# Reading a nanobody interface with prephenate dehydrogenase

The target, a prephenate dehydrogenase sequence from Oceanospirillales: MSSTLNIPEIQAKLTLSLKDIYPLALNADEQLEVLQKEEKGKFSAIFQPDSGFSASANRFLPYLIELNDEIQSLPIMEQENQKVKIQGILKKIKMMHEVLAKFHSIKDETLH

The starting binder, a nanobody of 119 residues: EVQLVESGGGLVQPGGSLTLSCAASGFTLSDSRMAWYRQAPGKKRELVAGILLDFLINYMDSVKGRFTISRDNAKNSVYLQMNSLRAEDTAVYYCAALIIRRHQARRYWGQGTLVTVSS

Computed backbone of the complex, before any changes:
Amino acid sequence: MSSTLNIPEIQAKLTLSLKDIYPLALNADEQLEVLQKEEKGKFSAIFQPDSGFSASANRFLPYLIELNDEIQSLPIMEQENQKVKIQGILKKIKMMHEVLAKFHSIKDETLH
Amino acid sequence: EVQLVESGGGLVQPGGSLTLSCAASGFTLSDSRMAWYRQAPGKKRELVAGILLDFLINYMDSVKGRFTISRDNAKNSVYLQMNSLRAEDTAVYYCAALIIRRHQARRYWGQGTLVTVSS
């Protein structure tokens, strides 16, 4: 048996993760838009440069665009780099879930 | 200059179908979240459908299974296929774009197209 990764299957699983994140990110970005208008202030980037994200945005949706670009690049990468890239994508997906969960939990408490 | 121009609205019988189109200019559709909203007289504007990256799609509950959002990046256009139309679908339909640039996102609106569903 080959030790080669099944990239199409991995891409499908990673894409499903983006579908799971999307409604949470969309809702969060809509709430951030309202908060930004009310505060009239500038929001910091969601993720700092040491997160591994190249994007520097005060909304969640741009980070989904970056993740999709990375997923789509997997088939054209050198085989020895694919495993490291997949691990990086999984870490970023986990970070998205963790920050979104915290965002929604804090918002619910303030809306008591 | 960002422009969104809706078309395809009109008068249709209950159970009928319409296709709304939104021609976009001044930005790249592939980097934006596109959406259709609607507003009936005396009511709040409400999200009908949204699309990001061709496959991240959401619908309001009452239109799910009846409406389909899609986009054509080559034509820089977004579509809303509306099937099994009902009287409560009567509204002005607006194309909206959330354009994400660097550290900010801005929302833009079209002028709207009227859809009337009458028995």
């Amino acid at each position: 048996m080959s030790s080669t990764l099944n990239i199409p299957e991995i891409q499908a699983k990673l894409t499903l993760s983006l579908k799971d994140i999307y409604p949470l990110a969309l809702n969060a970005d809509e709430q951030l838009e309202v908060l930004q208008k009310e505060e009239k202030g500038k929001f910091s980037a969601i993720f700092q440069p040491d997160s591994g994200f190249s994007a520097s945005a005060n909304r969640f949706l741009p980070y989904l665009i970056e993740l999709n670009d990375e997923i789509q690049s997997l088939p054209i990468m050198e085989q020895e780099n694919q495993k490291v890239k997949i691990q990086g994508i999984l870490k970023k997906i986990k970070m998205m879930h963790e920050v979104l969960a915290k965002f929604h939990s804090i918002k619910d408490e303030t809306l008591h | 200059e960002v422009q969104l121009v809706e078309s395809g609205g009109g008068l249709v019988q209950p159970g009928g179908s319409l296709t709304l189109s939104c021609a976009a200019s001044g930005f790249t559709l592939s980097d934006s979240r596109m959406a259709w909203y609607r507003q009936a007289p005396g009511k709040k504007r409400e999200l009908v459908a949204g699309i990001l990256l061709d496959f991240l799609i959401n619908y309001m509950d009452s239109v799910k299974g009846r409406f389909t959002i899609s986009r054509d990046n080559a034509k820089n256009s977004v579509y809303l296929q509306m099937n099994s139309l009902r009287a409560e679908d009567t509204a002005v339909y607006y194309c909206a774009a959330l354009i994400i640039r660097r550290h900010q996102a801005r929302r833009y609106w079209g002028q709207g197209t009227l859809v009337t569903v009458s028995s």

The site is mostly helical. Target Thr15, Leu18, Lys19, Tyr22 and Leu26 form one stretch, and Leu61, Pro62, Leu64, Ile65 and Asn68 another, joined by Glu33 and a loop carrying Ser56. The nanobody meets it with all three binding loops, CDR1, CDR2 and CDR3. Numbering is sequential along each chain and follows no antibody scheme.

Every structure and binding effect here is computed, not measured. Each candidate carries one mutation and is compared with the parent sequence, the best design so far.

## Phenylalanine in place of Leu53

Binder Leu53, in CDR2, rests against target Asn68. What would you expect phenylalanine here to do to binding, if anything?

Prediction: Probably weaken it. The candidate has no reliable bound pose, so its contacts are unknown. A rigid ring may fit this spot less easily than leucine.

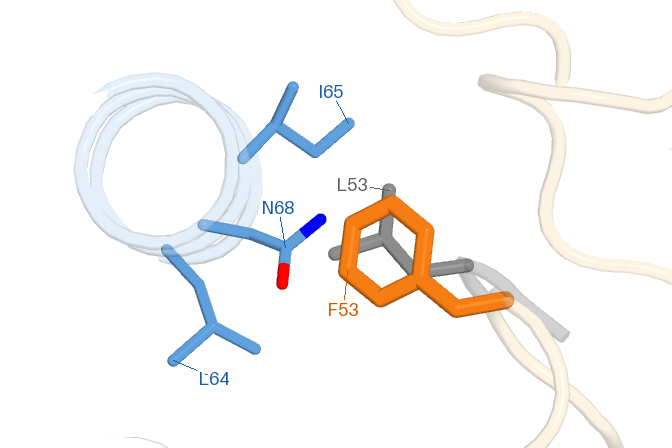
Phenylalanine in place of Leu53, with the old side chain gray, the new one orange, and target Leu64, Ile65 and Asn68 blue. These views use one predicted model apiece and draw its polar contacts as dashes; the text counts only contacts that most of the models share.

## Glutamate in place of Gly50

Binder Gly50, in CDR2, only grazes target Tyr22. Does glutamate here weaken or strengthen binding?

Prediction: It weakens binding, and no convincing complex emerges. Glycine has no side chain, so it may leave room that a long, charged group would crowd.

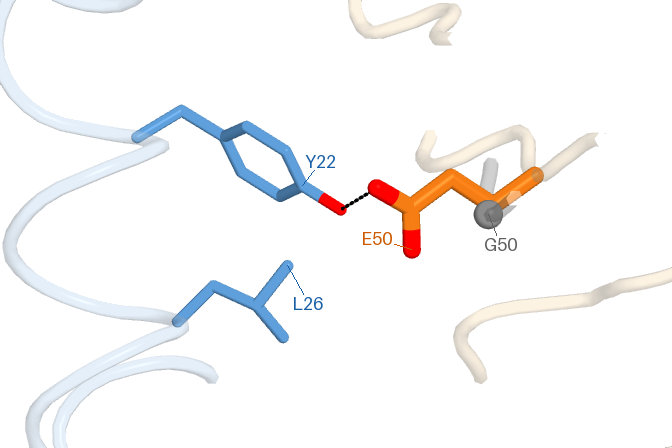
Glutamate in place of Gly50, with target Tyr22 and Leu26.

## Tyrosine in place of Leu52

Binder Leu52, in CDR2, nestles among target Tyr22, Leu61 and Ile65. How does tyrosine here change binding?

Prediction: It erodes binding. The nanobody's placement becomes uncertain; plausibly, this hydrophobic patch has little room for a ring tipped with a hydroxyl.

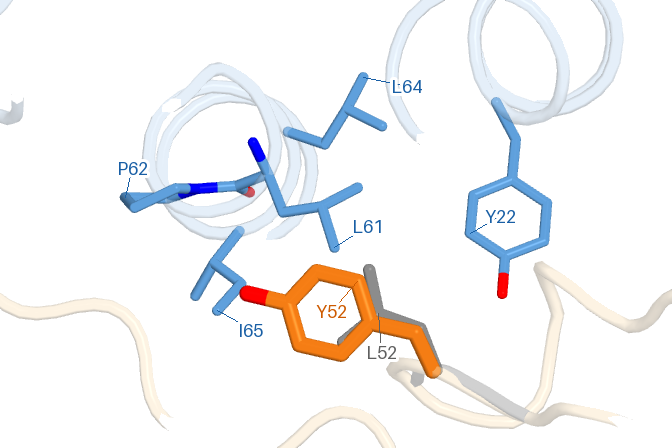
Tyrosine in place of Leu52, overlaid on the parent pose, with target Tyr22, Leu61 and Ile65.

## Arginine in place of Leu52

The parent sequence still has Leu52 against target Tyr22, Leu61 and Ile65. Does arginine tend to improve or spoil binding?

Prediction: It tends to spoil it, again without a dependable pose. Burying a charge is costly, and both mutations here suggest a preference for a compact, nonpolar side chain.

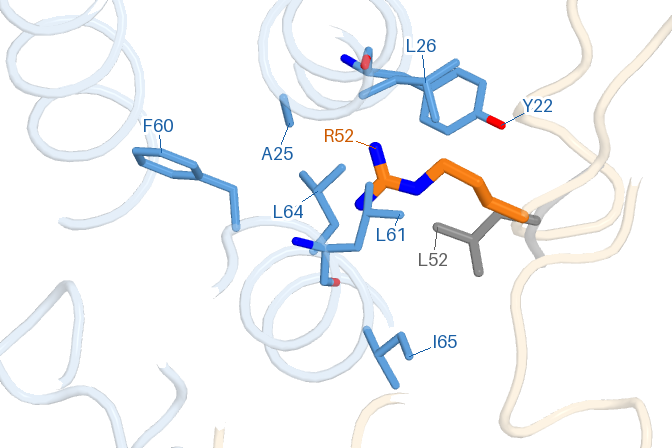
Arginine in place of Leu52, overlaid on the parent pose, with target Tyr22, Leu26, Leu61 and Ile65.

## Arginine in place of Gln104

Binder Gln104, in CDR3, makes no lasting contact with the target. With arginine here, which way does binding move, if at all?

Prediction: Downward; binding deteriorates. No trustworthy pose results, and with no steady contact to lose, the contacts do not explain why.

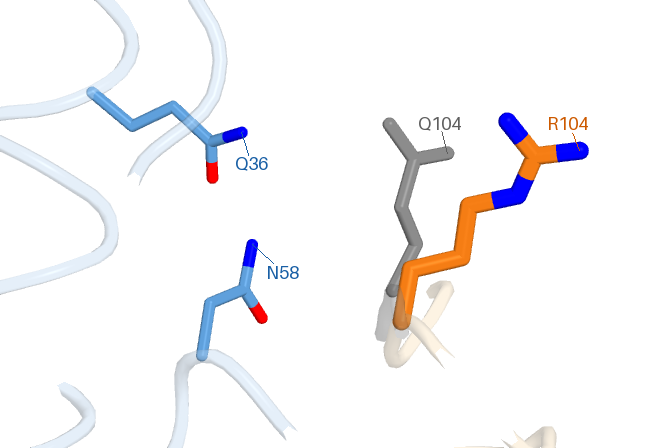
Arginine in place of Gln104, with target Gln36 and Asn58.

## Aspartate in place of Asn58

Binder Asn58, in CDR2, lies against target Tyr22 and hydrogen-bonds to it. What would you expect aspartate to do to binding?

Prediction: Probably strengthen it. Aspartate keeps both interactions, and binder Ile100 gains contact with target Leu61. A carboxylate may accept the tyrosine's hydrogen bond more strongly than an amide of similar shape. Asp58 joins the parent sequence.

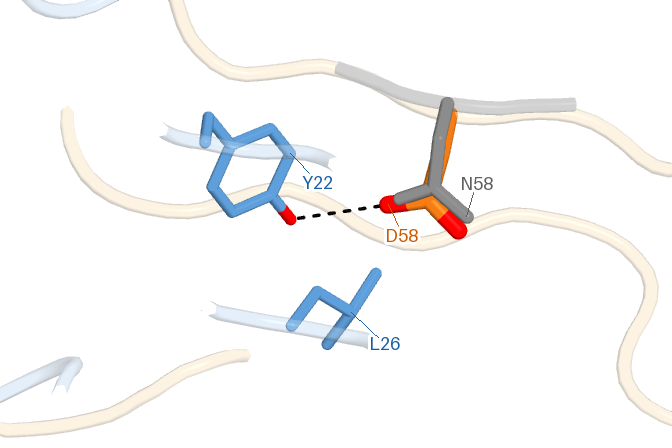
Aspartate in place of binder Asn58, with target Tyr22 and Leu26.

## Leucine in place of Ile51

Binder Ile51, in CDR2, has only glancing contact with target Tyr22. Does its isomer leucine weaken or strengthen binding?

Prediction: It weakens binding greatly, leaving no well-defined complex. So slight a contact cannot explain this; perhaps isoleucine's branching near the backbone helps hold CDR2 in shape.

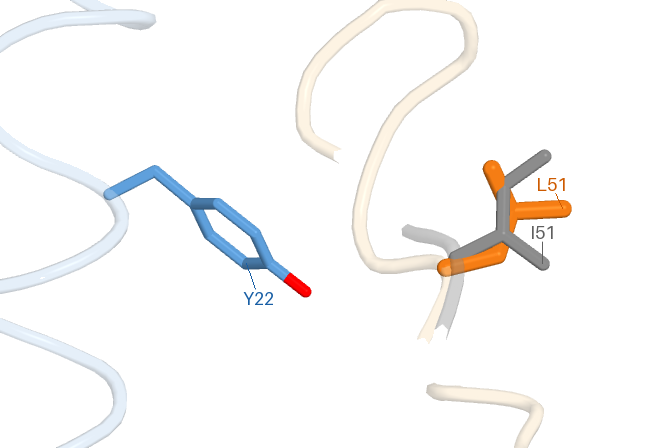
Leucine in place of Ile51, overlaid on the parent pose, with target Tyr22.

## Isoleucine in place of Arg33

Binder Arg33, in CDR1, hydrogen-bonds to target Tyr22 and leans on Leu26. Briefly, how does isoleucine here change binding?

Prediction: It erodes binding severely, and the pose is unresolved. Isoleucine lacks both arginine's reach and its hydrogen-bonding tip, and either loss could matter.

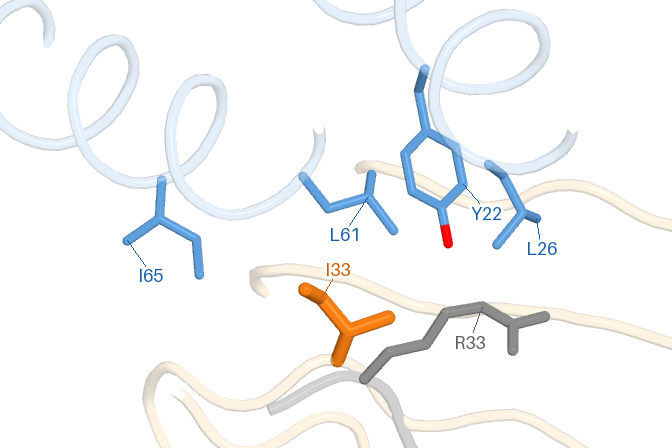
Isoleucine in place of Arg33, with target Tyr22, Leu26, Leu61 and Ile65.

## Phenylalanine in place of Ile100

Binder Ile100, in CDR3, sits against target Leu61 and Pro62. Does phenylalanine tend to improve or spoil binding?

Prediction: It tends to improve it, by a wide margin. The ring keeps both contacts and reaches target Ile65, while binder Leu52 picks up target Leu64. A broad, flat side chain probably covers this hydrophobic surface more fully. Phe100 is carried forward with Asp58.

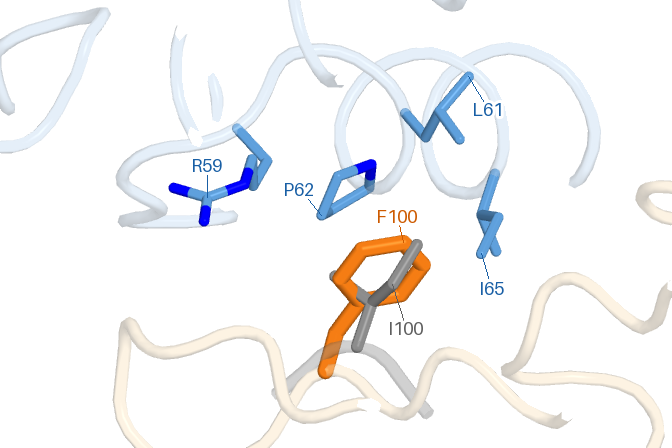
Phenylalanine in place of Ile100, with target Arg59, Leu61, Pro62 and Ile65.

## Leucine in place of Phe100

Binder Phe100 now spans target Leu61, Pro62 and Ile65. With leucine here, what is the direction of any change in binding?

Prediction: Steeply downward. The pose shifts, and leucine touches only target Leu61. Binder Arg33 loses target Leu61, and binder Leu52 loses target Leu64. Since isoleucine and leucine both trail phenylalanine, the ring's size and shape seem to matter beyond hydrophobicity alone.

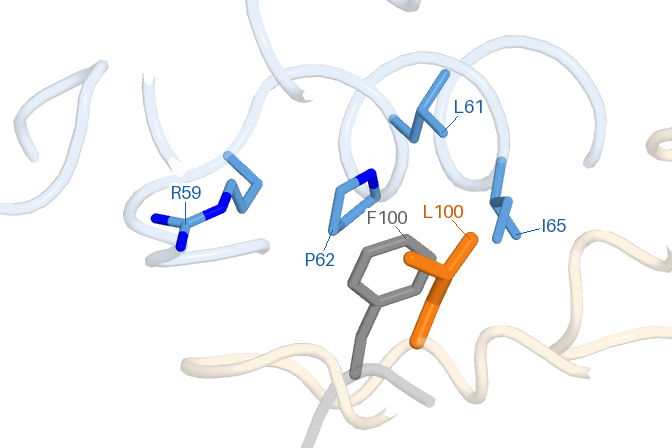
Leucine in place of Phe100, with target Arg59, Leu61, Pro62 and Ile65.

## Alanine in place of Phe55

Binder Phe55, in CDR2, touches target Thr15, Leu18, Lys19 and Asn68. What would you expect alanine to do to binding, if anything?

Prediction: Probably weaken it. Alanine merely brushes target Lys19. Binder Leu53 gains target Ile65, but this apparently cannot replace a ring that bridges both helical stretches.

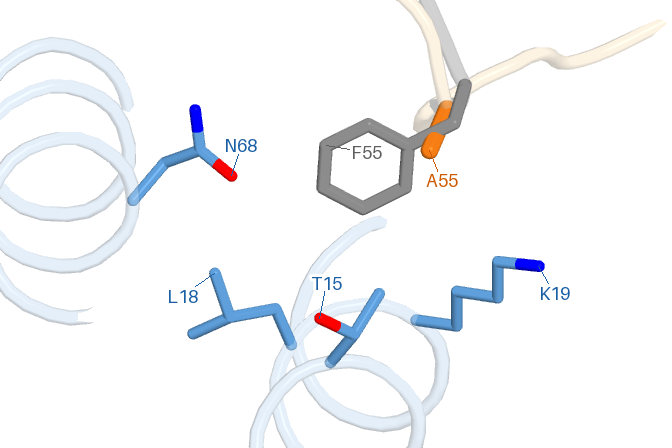
Alanine in place of Phe55, with target Thr15, Leu18, Lys19 and Asn68.

## Glycine in place of Phe55

The parent sequence retains Phe55 against target Thr15, Leu18, Lys19 and Asn68. Does glycine here weaken or strengthen binding?

Prediction: It weakens binding sharply, and the nanobody cannot be placed with confidence. Glycine removes the ring, as alanine does, and may also loosen the loop's backbone.

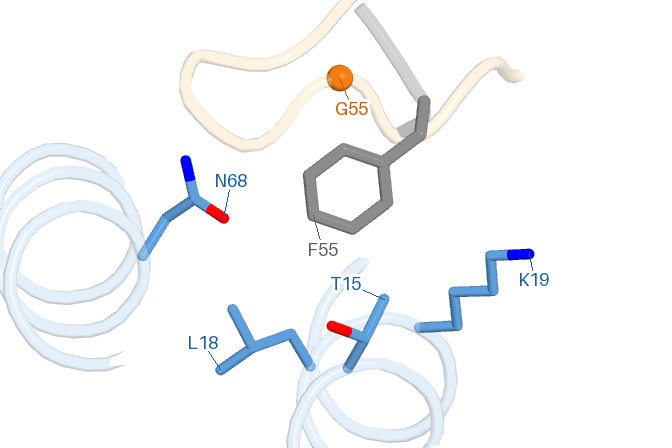
Glycine in place of Phe55, overlaid on the parent pose, with target Thr15, Leu18, Lys19 and Asn68.

## Aspartate in place of Ile57

Binder Ile57, in CDR2, just skims target Tyr22. How does aspartate here change binding?

Prediction: It boosts binding, though aspartate hardly touches Tyr22 either. Binder Leu53 gains target Ile65, while binder Phe55 loses target Leu18 and binder His103 loses its hydrogen bond to the backbone of target Ser56. These mixed changes do not explain the gain; the position may simply suit a polar or acidic group. Asp57 enters the parent sequence.

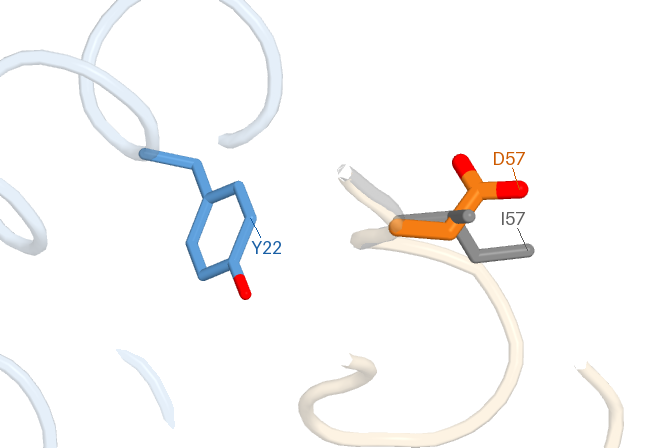
Aspartate in place of Ile57, with target Tyr22.

## Glycine in place of Phe55, alongside Asp57

With Asp57 present, binder Phe55 contacts target Thr15, Lys19 and Asn68. In this setting, does glycine tend to improve or spoil binding?

Prediction: It tends to spoil it badly. Glycine holds no steady contact, the nanobody shifts, and binder His103 comes away from target Ser56. The ring appears to anchor the loop in either background.

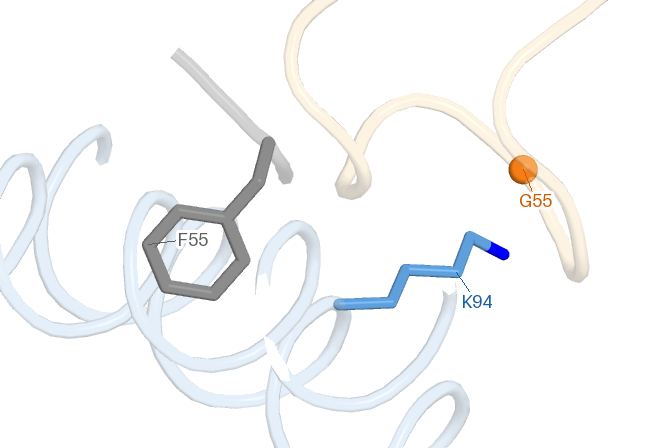
Glycine in place of Phe55, with the parent binder overlaid on the candidate's pose and target Lys94 drawn.

## Glutamate in place of Asp57

Binder Asp57 makes only marginal contact with target Tyr22. With glutamate, one carbon longer, which way does binding move, if at all?

Prediction: Neither way to speak of. Glutamate grazes Tyr22 in the same fashion, suggesting that the shared acidic character matters more than length. The parent sequence keeps Asp57.

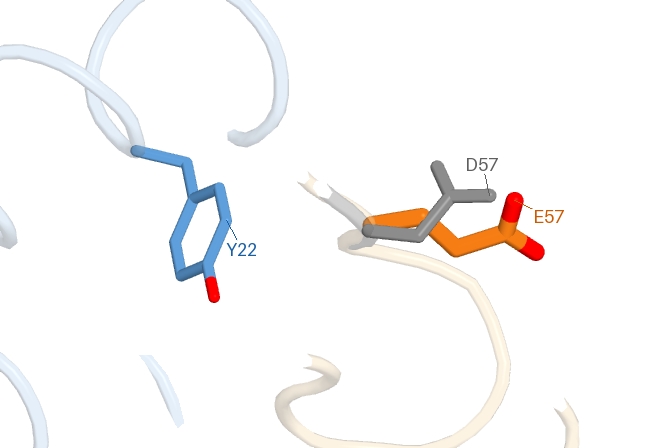
Glutamate in place of Asp57, with target Tyr22.

## Phenylalanine in place of Leu56

Binder Leu56, in CDR2, presses against target Lys19 and Tyr22, and its backbone hydrogen-bonds to that tyrosine. What would you expect phenylalanine to do to binding?

Prediction: Probably weaken it. The ring touches target Leu18 and Leu64 as well as Lys19 and Tyr22, but the hydrogen bond is gone. The added bulk may displace the backbone, so wider contact need not mean a better fit.

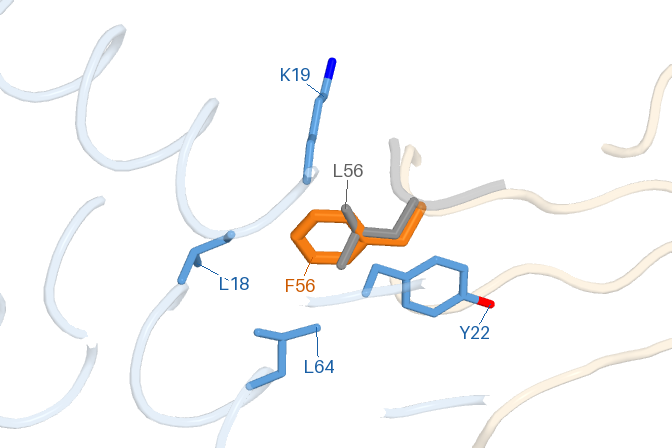
Phenylalanine in place of Leu56, with target Leu18, Lys19, Tyr22 and Leu64.

## Threonine in place of Leu56

Binder Leu56 still meets target Lys19 and Tyr22, with its backbone hydrogen bond to the latter. Does threonine weaken or strengthen binding?

Prediction: It weakens binding greatly. Threonine keeps both interactions with Tyr22 but loses Lys19, and binder Leu52 and Leu53 lose target Leu64 and Ile65, respectively. Binder Phe55 regains target Leu18, and binder His103 its backbone partner at target Ser56. A short, polar side chain probably leaves the hydrophobic cluster underfilled.

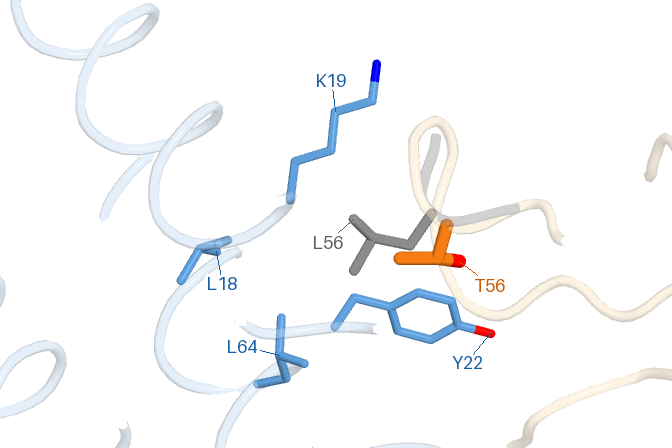
Threonine in place of Leu56, with target Leu18, Lys19, Tyr22 and Leu64.

## Glutamine in place of Arg107

Binder Arg107, in CDR3, forms a salt bridge with target Glu33. Briefly, how does neutral glutamine change binding?

Prediction: It leaves binding about as it is. Glutamine makes no lasting contact, while binder His103 recovers its hydrogen bond to the backbone of target Ser56. The salt bridge may be worth little, or that bond may offset its loss. Arg107 stays.

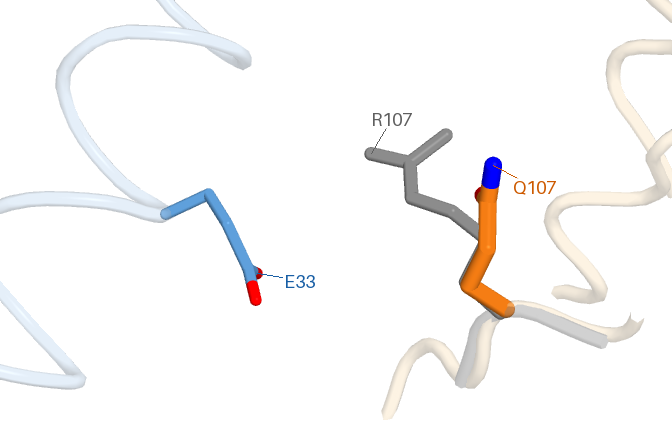
Glutamine in place of Arg107, with target Glu33.

## The resulting design

The best design in the series: EVQLVESGGGLVQPGGSLTLSCAASGFTLSDSRMAWYRQAPGKKRELVAGILLDFLDDYMDSVKGRFTISRDNAKNSVYLQMNSLRAEDTAVYYCAALIFRRHQARRYWGQGTLVTVSS

It carries aspartate in place of Ile57, aspartate in place of Asn58 and phenylalanine in place of Ile100. Its predicted binding is far better than that of the starting binder, and its interface is modelled with confidence.

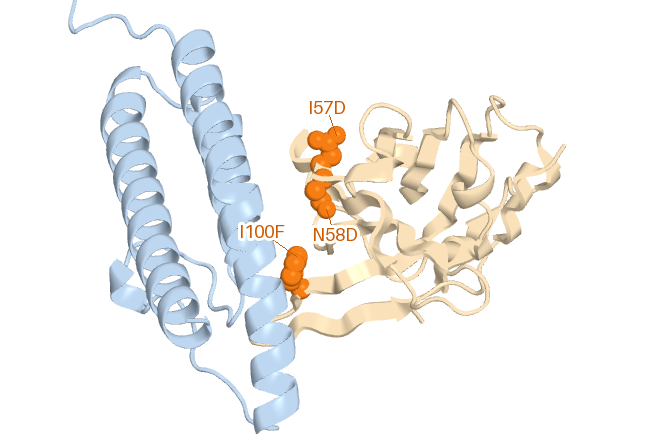
The whole final complex, with the target pale blue, the binder pale orange, and binder Asp57, Asp58 and Phe100 as orange spheres.

## What does this target want from a binder?

The predictions favor well-fitted hydrophobic cover over target Leu61, Pro62, Leu64 and Ile65, supplied by an aromatic ring at binder position 100 and leucines at 52 and 53. Beside target Lys19, they favor the ring of binder Phe55 and the medium-sized, nonpolar Leu56.

Around target Tyr22, they favor hydrogen bonds from binder Arg33, Asp58 and the backbone of Leu56. Either acidic residue suits binder position 57, while the salt bridge from Arg107 appears dispensable.

On the binder, the predictions argue against rings at 52, 53 or 56, charge at 50 or 52, and smaller side chains at 33, 55, 56 or 100. They also favor keeping Gly50, Ile51 and Gln104: a residue that scarcely meets the target is not necessarily free to change.